Tuning the side chains of a minibinder against RatA

The starting design is a 70-residue minibinder that lays its first helix across a largely hydrophobic patch of the bacterial ribosome association toxin RatA, with its second helix supporting one edge.

Target sequence: MYIESQDYLNQPATNVYPLVRDEMPKLVPYMPNVAELAQLSYERESSNRVRIVNRWRTEASIPAAAAKFIPAEAFTWIDRAFWKDDEYCVDYELEGYGWTAKGTNYFTPEGDGTLLKVTADVTIHPEKFKIPKFLFNTIFPLIEGAIKKAIQPNLTSLANGLRGYFASK

Starting binder sequence: RKIKFENKLVEMYEDDDGEYFIKLIETGEIFHLTKYQFELIKSVLELYDFVDHPITLAQVEKLVERVMSN

Computed backbone of the complex, before any changes:
């Protein structure tokens, strides 16, 4: 399952990129779906390469009866990010209960601002969900849709977080 | 009786004796369900609503048939 977004920001990439890499907690208050962000590690591998591991938790608005198929653990994930300072992009891998994602965020200079492109390829692992076999073909696509609906705002909310942060200054 | 779920296609309810039913609104057909069958059908229909995925009467009929046969 592929997810993509693009957003233009009225800030130069030389401001946006280091803010997101090093100061993500300052953006979280402007991301309404994010319940928690915790940095687990920060490692500079070289002058242009930084590895950051974060734990994210989102608030999910799933109906209680539907929760029997989608455990709450699906809304907490580990984000393993590989920041490439000379390329102004970050490769990331997400690991949540029952799903994984891989993607790249690009911080491309455009005019006086930045074109932010967010990409993700999400894989759902059906064996992690409590799906009756006789209903698998009915329920599994709905679970994919529900996970996409629950996590897509967080994957694409970075631009809104940045806009909110910059407007507050 | 107590309505537990409803949309344009179905009413799902518990009667005064604690028994569980689904009624197909267009046809008037009523199916008597176990609690397990009722909660499973209700949860699937709630997932359809959550993902904004339209469901047809034929899909509801197939869902009820599969749940009641297993």
């Amino acid at each position: 399952m592929y997810i993509e977004s693009q957003d233009y920001l009225n800030q130069p990439a030389t401001n946006v990129y280091p803010l997101v890499r090093d100061e993500m907690p300052k953006l979280v208050p402007y991301m309404p779906n994010v319940a928690e962000l915790a940095q687990l590690s920060y490692e500079r591998e070289s002058s242009n390469r930084v590895r950051i591991v974060n734990r994210w938790r989102t608030e999910a608005s799933i109906p209680a009866a539907a929760a029997k198929f989608i455990p709450a653990e699906a809304f907490t994930w580990i984000d393993r990010a590989f920041w490439k300072d000379d390329e102004y992009c970050v490769d990331y891998e997400l690991e949540g209960y029952g799903w994984t994602a891989k993607g790249t965020n690009y911080f491309t200079p455009e005019g006086d601002g930045t074109l932010l492109k967010v990409t993700a390829d999400v894989t759902i692992h059906p064996e992690k969900f409590k799906i009756p076999k006789f209903l698998f073909n009915t329920i599994f696509p709905l679970i994919e849709g529900a996970i996409k609906k629950a996590i897509q705002p967080n994957l694409t909310s970075l631009a809104n977080g940045l806009r909110g942060y910059f407007a507050s200054k | 009786r107590k309505i537990k779920f409803e949309n344009k296609l179905v009413e799902m309810y518990e009667d005064d004796d604690g028994e569980y039913f689904i009624k197909l609104i267009e046809t008037g057909e009523i199916f008597h369900l176990t609690k397990y069958q009722f909660e499973l059908i209700k949860s699937v229909l709630e997932l359809y609503d959550f993902v904004d995925h339209p469901i047809t009467l034929a899909q509801v009929e197939k869902l009820v048939e599969r749940v009641m046969s297993n």

On the first helix, binder Leu40, Val44 and Leu47 cover a surface formed by target Phe69, Leu135, Ile139 and Leu142. Further along, binder Phe50 and Val51 meet target Ala146, and binder Asp52 forms a salt bridge with target Lys149. From the second helix, binder Leu63, Arg66 and Val67 gather around target Leu135. All structures and binding effects here are model predictions, so experiments might show something different. Each trial mutates the running best, initially this design.

Trial 1 combines Tyr48Phe and Val51Lys on the first helix, where the tyrosine rests on target Leu142 and the valine on target Gly145 and Ala146. Judged against the running best, the pair confers greatly diminished predicted binding. Phe48 keeps Leu142 and adds target Thr138, but Lys51 only grazes Leu142, and binder Lys42 sits near the like-charged target Lys68. Lost packing at position 51 is a plausible cause, though neither mutation is isolated.

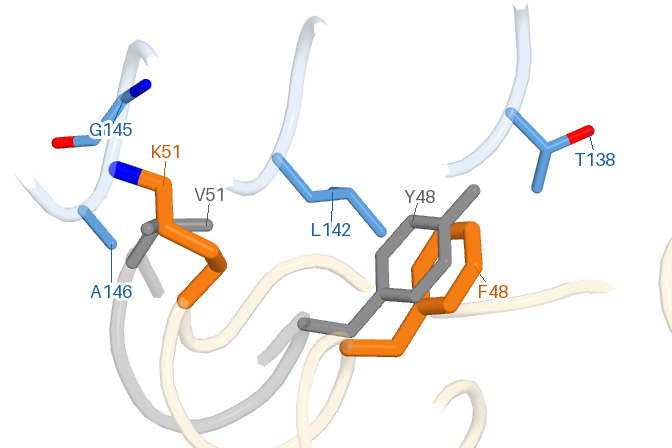
Val51Lys and Tyr48Phe beside target Thr138, Leu142, Gly145 and Ala146, with old side chains gray, new ones orange and target residues blue. Each close-up shows one of several predicted models, with close polar atoms joined by dashes; the text follows the consensus of the predictions, so the two can differ.

Trial 2 tries Val51Ser alone, replacing the valine that covers target Gly145 and Ala146. The model yields a binder likely looser than the running best. Serine retains only Gly145, although binder His53 now reaches target Leu142. A small polar group probably covers this flat stretch of helix less reliably than valine.

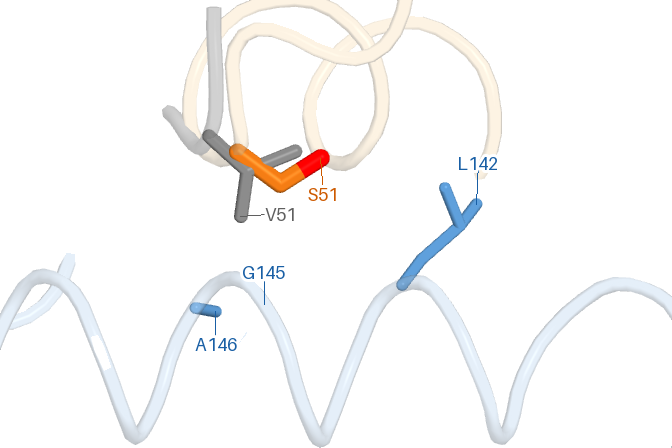
Val51Ser with target Leu142, Gly145 and Ala146.

Trial 3 pairs Ser43Trp with His53Tyr. The serine, on the first helix, touches target Phe69, while the loop histidine has no steady partner. The variant behaves as a compromised binder in the prediction. Trp43 reaches target Lys68, Phe69 and Ile139, but binder Leu40 loses Phe69, and Tyr53 makes no lasting contact. The bulky ring may crowd out existing packing, though the two mutations are not separated.

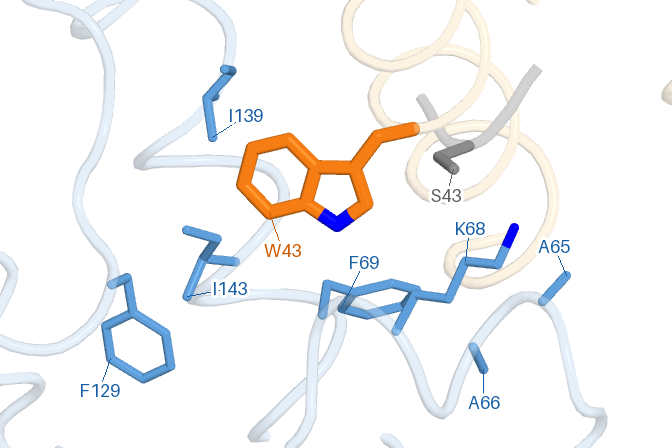
Ser43Trp amid target residues including Lys68, Phe69 and Ile139.

Trial 4 makes Leu63Ala, shortening a second-helix residue that leans on target Leu135. Predicted affinity decreases relative to the running best. Alanine no longer holds contact with the target, binder Arg66 loses Leu135, and binder Leu40 loses target Pro132. The leucine seems to support a whole cluster of contacts.

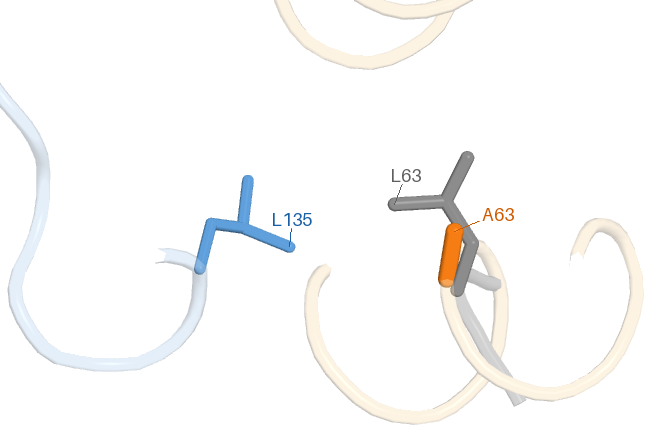
Leu63Ala with target Leu135.

Trial 5 tests Arg66Lys, where the arginine also lies against target Leu135. As modelled, this is a non-event for binding, and the starting design stays in place. Lysine keeps the contact, presumably because both residues offer a long hydrocarbon stem.

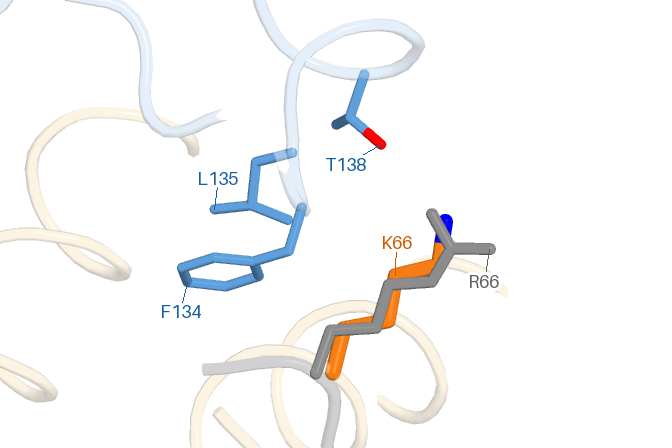
Arg66Lys with target Phe134, Leu135 and Thr138.

Trial 6 introduces Leu47Met in the middle of the interface, where leucine touches target Ala66, Phe69 and Leu142. Against the running best, it confers essentially no change in predicted binding. Methionine keeps all three partners and adds target Ile143. A flexible hydrophobic chain apparently fits, but the extra reach earns nothing, and leucine stays.

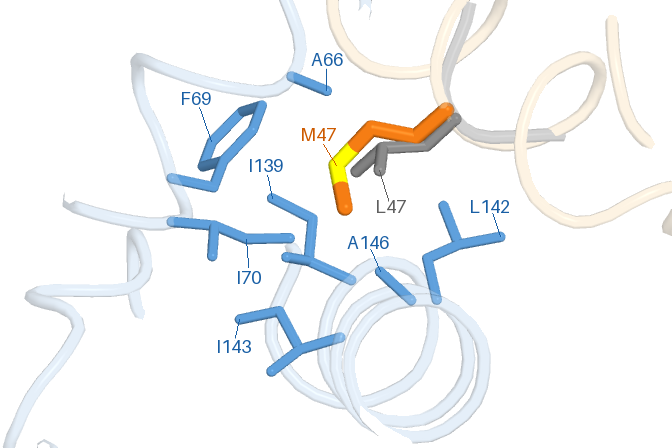
Leu47Met amid target residues including Ala66, Phe69, Leu142 and Ile143.

Trial 7 combines Ser43Gly with Arg66Lys, at residues touching target Phe69 and Leu135 respectively. The predicted result is a binder likely tighter than the running best, and both mutations carry forward. Lys66 keeps Leu135, and Gly43 only brushes the target. However, binder Val44 gains Phe69, while binder Glu46 meets target Pro63 and hydrogen bonds to the backbone of target Ala65. Since Arg66Lys alone is neutral, glycine probably deserves the credit, letting the helix settle closer.

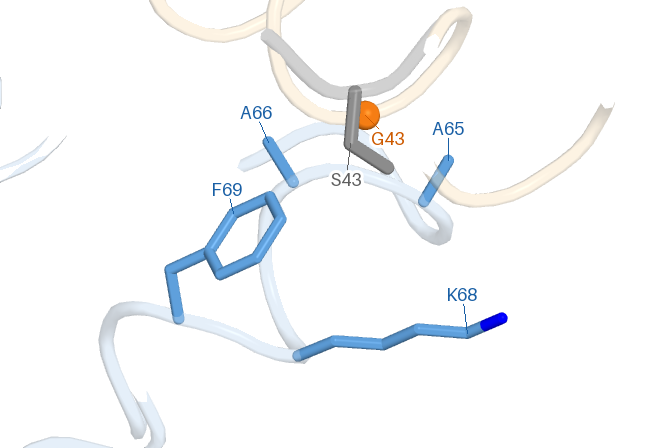
Ser43Gly with target Ala65, Ala66, Lys68 and Phe69.

Trial 8 makes Gly43Ala and Leu47Ile. The glycine skims target Ala65, Ala66 and Phe69, and the leucine now contacts target Phe69, Ile70 and Leu142. The variant is modelled as a severely compromised binder. Ala43 presses on Ala65 and Phe69, and Ile47 exchanges Ile70 for Ala66. Binder Val44 loses Phe69, and binder Glu46 loses its hydrogen bonds to the backbone of Ala65 and Ala66. The added methyl and isoleucine's branching near the backbone could both disturb the close fit.

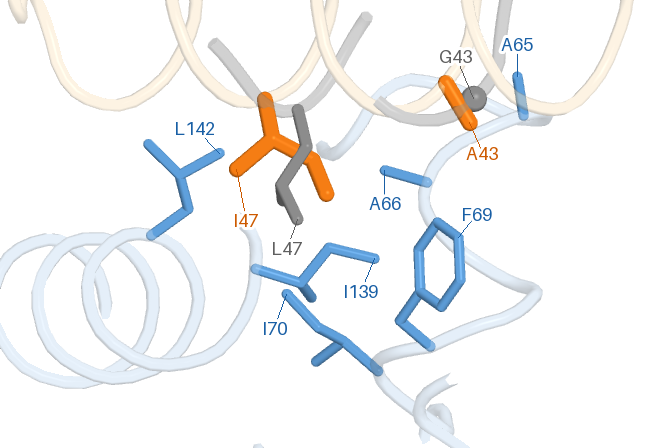
Leu47Ile and Gly43Ala amid target residues including Ala65, Phe69, Ile70 and Leu142.

Trial 9 pairs Glu46Gln with Val64Ile. The glutamate touches target Pro63 and bonds to the backbone of target Ala65 and Ala66, whereas the second-helix valine has no steady target contact. Computed affinity roughly matches the running best, so neither is kept. Gln46 retains Pro63 and the bond to Ala65, and Ile64 remains out of contact. This suggests that position 46 can work without a charge.

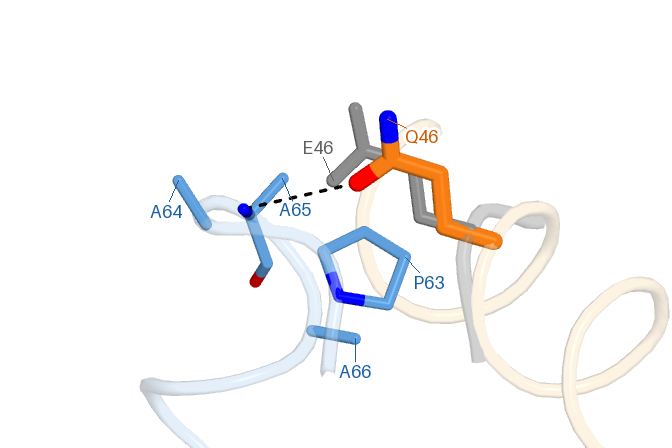
Glu46Gln with target Pro63, Ala64, Ala65 and Ala66.

Trial 10 combines Lys42Leu and Gly43Ala on the first helix. The lysine rests on target Ala65, and the glycine lightly touches target Ala65, Ala66 and Phe69. On the model's reading, the pair is a non-event for binding and is not retained. Both new residues contact Ala65, and Ala43 also meets Phe69, but binder Val44 loses Phe69 and binder Glu46 loses its bond to Ala66. Either both mutations matter little or their effects cancel.

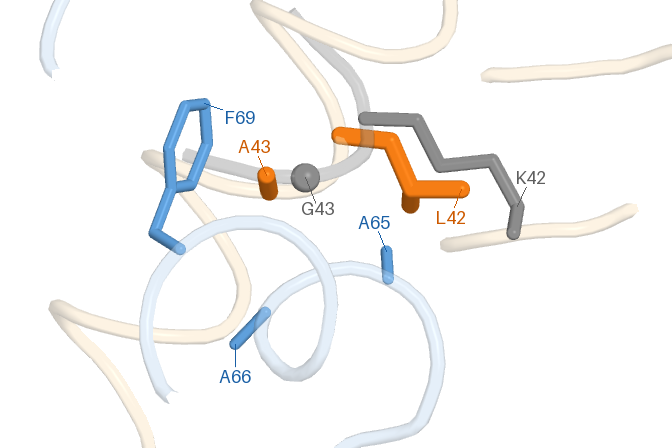
Gly43Ala and Lys42Leu with target Ala65, Ala66 and Phe69.

Trial 11 tries Gly43Thr at the same glycine facing target Ala65, Ala66 and Phe69. Compared with the running best, it confers diminished predicted binding. Threonine packs against Ala65 and Phe69 and hydrogen bonds to target Lys68. Yet binder Val44 loses Phe69, and binder Glu46 loses target Pro63 and its bond to Ala65. The new bond apparently cannot repay what the bulk displaces.

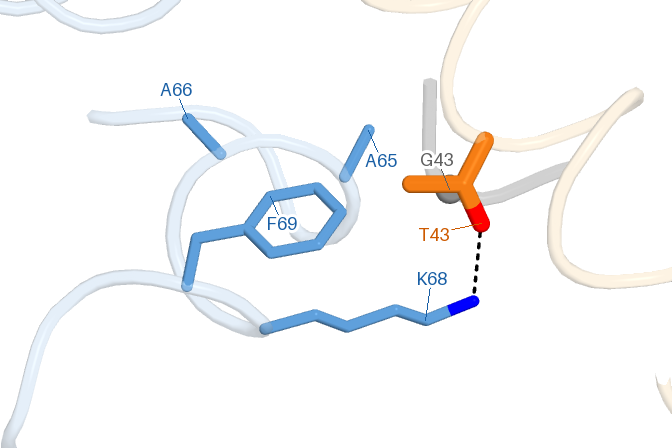
Gly43Thr with target Ala65, Ala66, Lys68 and Phe69.

Trial 12 makes Glu39Gln and Lys66Gly. The first-helix glutamate grazes target Ala65 and Lys68, while the lysine lies on target Leu135. The prediction is a binder likely looser than the running best. Gln39 stays just as peripheral, but Gly66 gives up Leu135 and only brushes target Phe134, a contact that binder Val67 gains and binder Leu40 loses. Removing the lysine's stem is the likelier cause, although losing a negative charge near Lys68 may contribute.

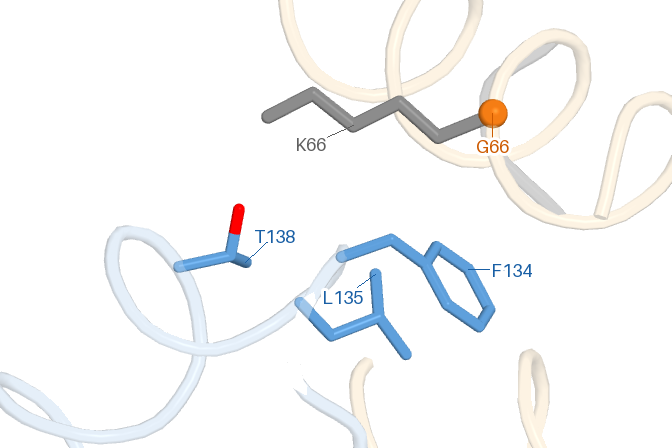
Lys66Gly with target Phe134, Leu135 and Thr138.

Trial 13 tests Leu40Phe, enlarging a residue nestled among target Phe69, Phe134 and Leu135. In the model, the variant behaves as a compromised binder. The ring gains target Pro132 and Ile139 but loses Phe134. The contacts do not clearly explain the decline, though leucine's shape may simply fit better.

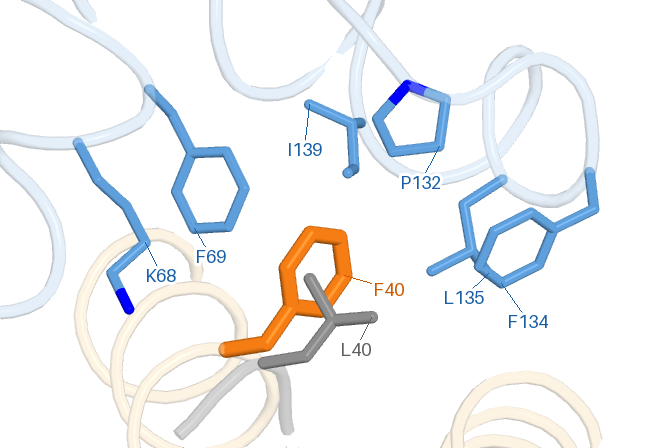
Leu40Phe amid target residues including Phe69, Pro132, Phe134, Leu135 and Ile139.

Trial 14 combines Leu40Arg with Gly43Ser, changing two residues that face target Phe69, with the leucine also touching target Phe134 and Leu135. Predicted affinity falls sharply relative to the running best. Arg40 loses Phe69, and although Ser43 hydrogen bonds to target Lys68, binder Val44 loses Phe69 and binder Glu46 loses its bond to target Ala65. A charge in a hydrophobic site probably compounds the cost of giving up glycine.

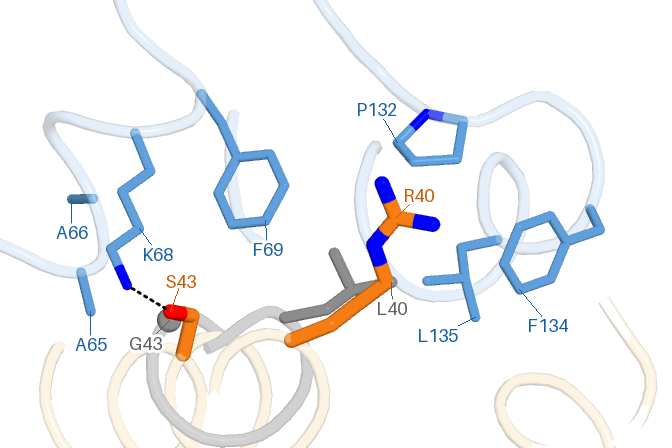
Leu40Arg and Gly43Ser amid target residues including Ala65, Lys68, Phe69, Phe134 and Leu135.

Trial 15 makes Lys42Leu alone, replacing the lysine that rests on target Ala65. As computed, this is a gain for binding, and it becomes the running best. Leucine keeps Ala65, which binder Glu46 now also packs against. A nonpolar side chain likely suits the alanine better, and it removes a positive charge near target Lys68. In hindsight, Gly43Ala seems to cancel this benefit in trial 10.

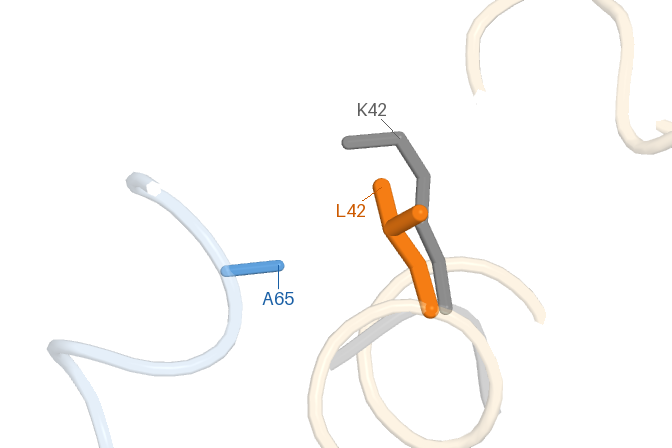
Lys42Leu with target Ala65.

Trial 16 pairs Tyr36Arg with Val51Ser on the first helix. The tyrosine barely reaches target Phe134, and the valine covers target Gly145 and Ala146. Judged against the running best, the pair confers no clear change in predicted binding and is not kept. Arg36 remains marginal, while Ser51 holds both partners and adds target Leu142. Retaining Ala146 may explain why serine fares better than in trial 2, but the background and the accompanying mutation also differ.

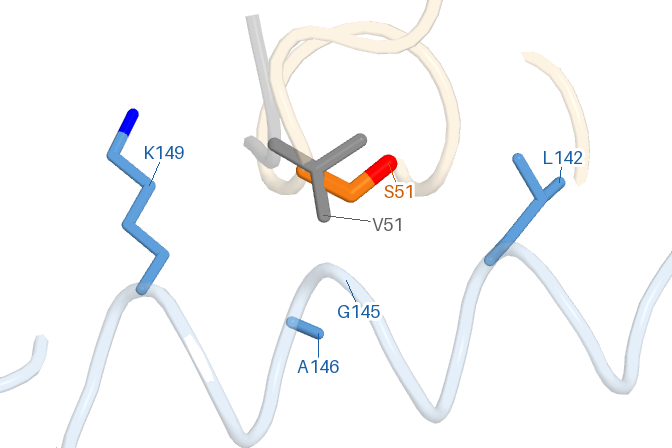
Val51Ser with target Leu142, Gly145, Ala146 and Lys149.

The overall best is the design from trial 15, carrying Lys42Leu, Ser43Gly and Arg66Lys. It is predicted to bind better than the start, with a confidently modelled interface.

Final binder sequence: RKIKFENKLVEMYEDDDGEYFIKLIETGEIFHLTKYQFELILGVLELYDFVDHPITLAQVEKLVEKVMSN

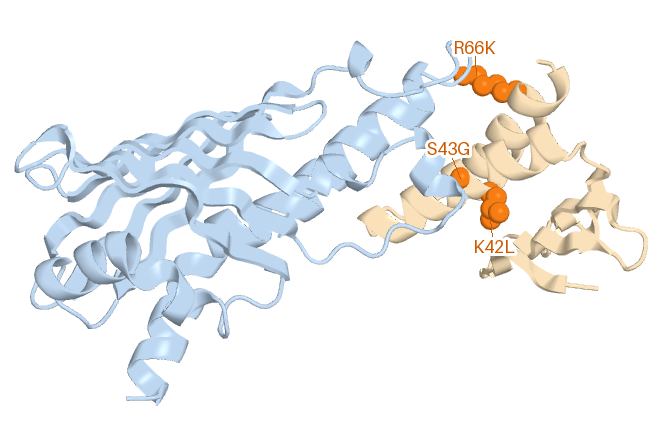
The final complex, with the target pale blue, the binder pale orange and side chains that differ from the start as orange spheres.

Against this target, the predictions favor a closely seated helix with aliphatic side chains at binder positions 40, 44 and 47, covering target Phe69, Leu135, Ile139 and Leu142. Leucine suits 40, and leucine or methionine suits 47. Glycine at binder 43 appears to leave room for binder Glu46, or a glutamine, to bond to the target backbone at Ala65, while leucine at binder 42 covers that alanine. On the second helix, leucine at 63 and a long side chain at 66 support the packing around target Leu135. Valine is the dependable choice at binder 51, and binder Phe50 and Asp52, both untested, hold target Lys149.

The predictions discourage bulk at binder 43, even when it adds a hydrogen bond, as well as phenylalanine at 40 and trimming 63 or 66. Arginine at 40, isoleucine at 47 and lysine at 51 are also suspect, though each appears only alongside another mutation.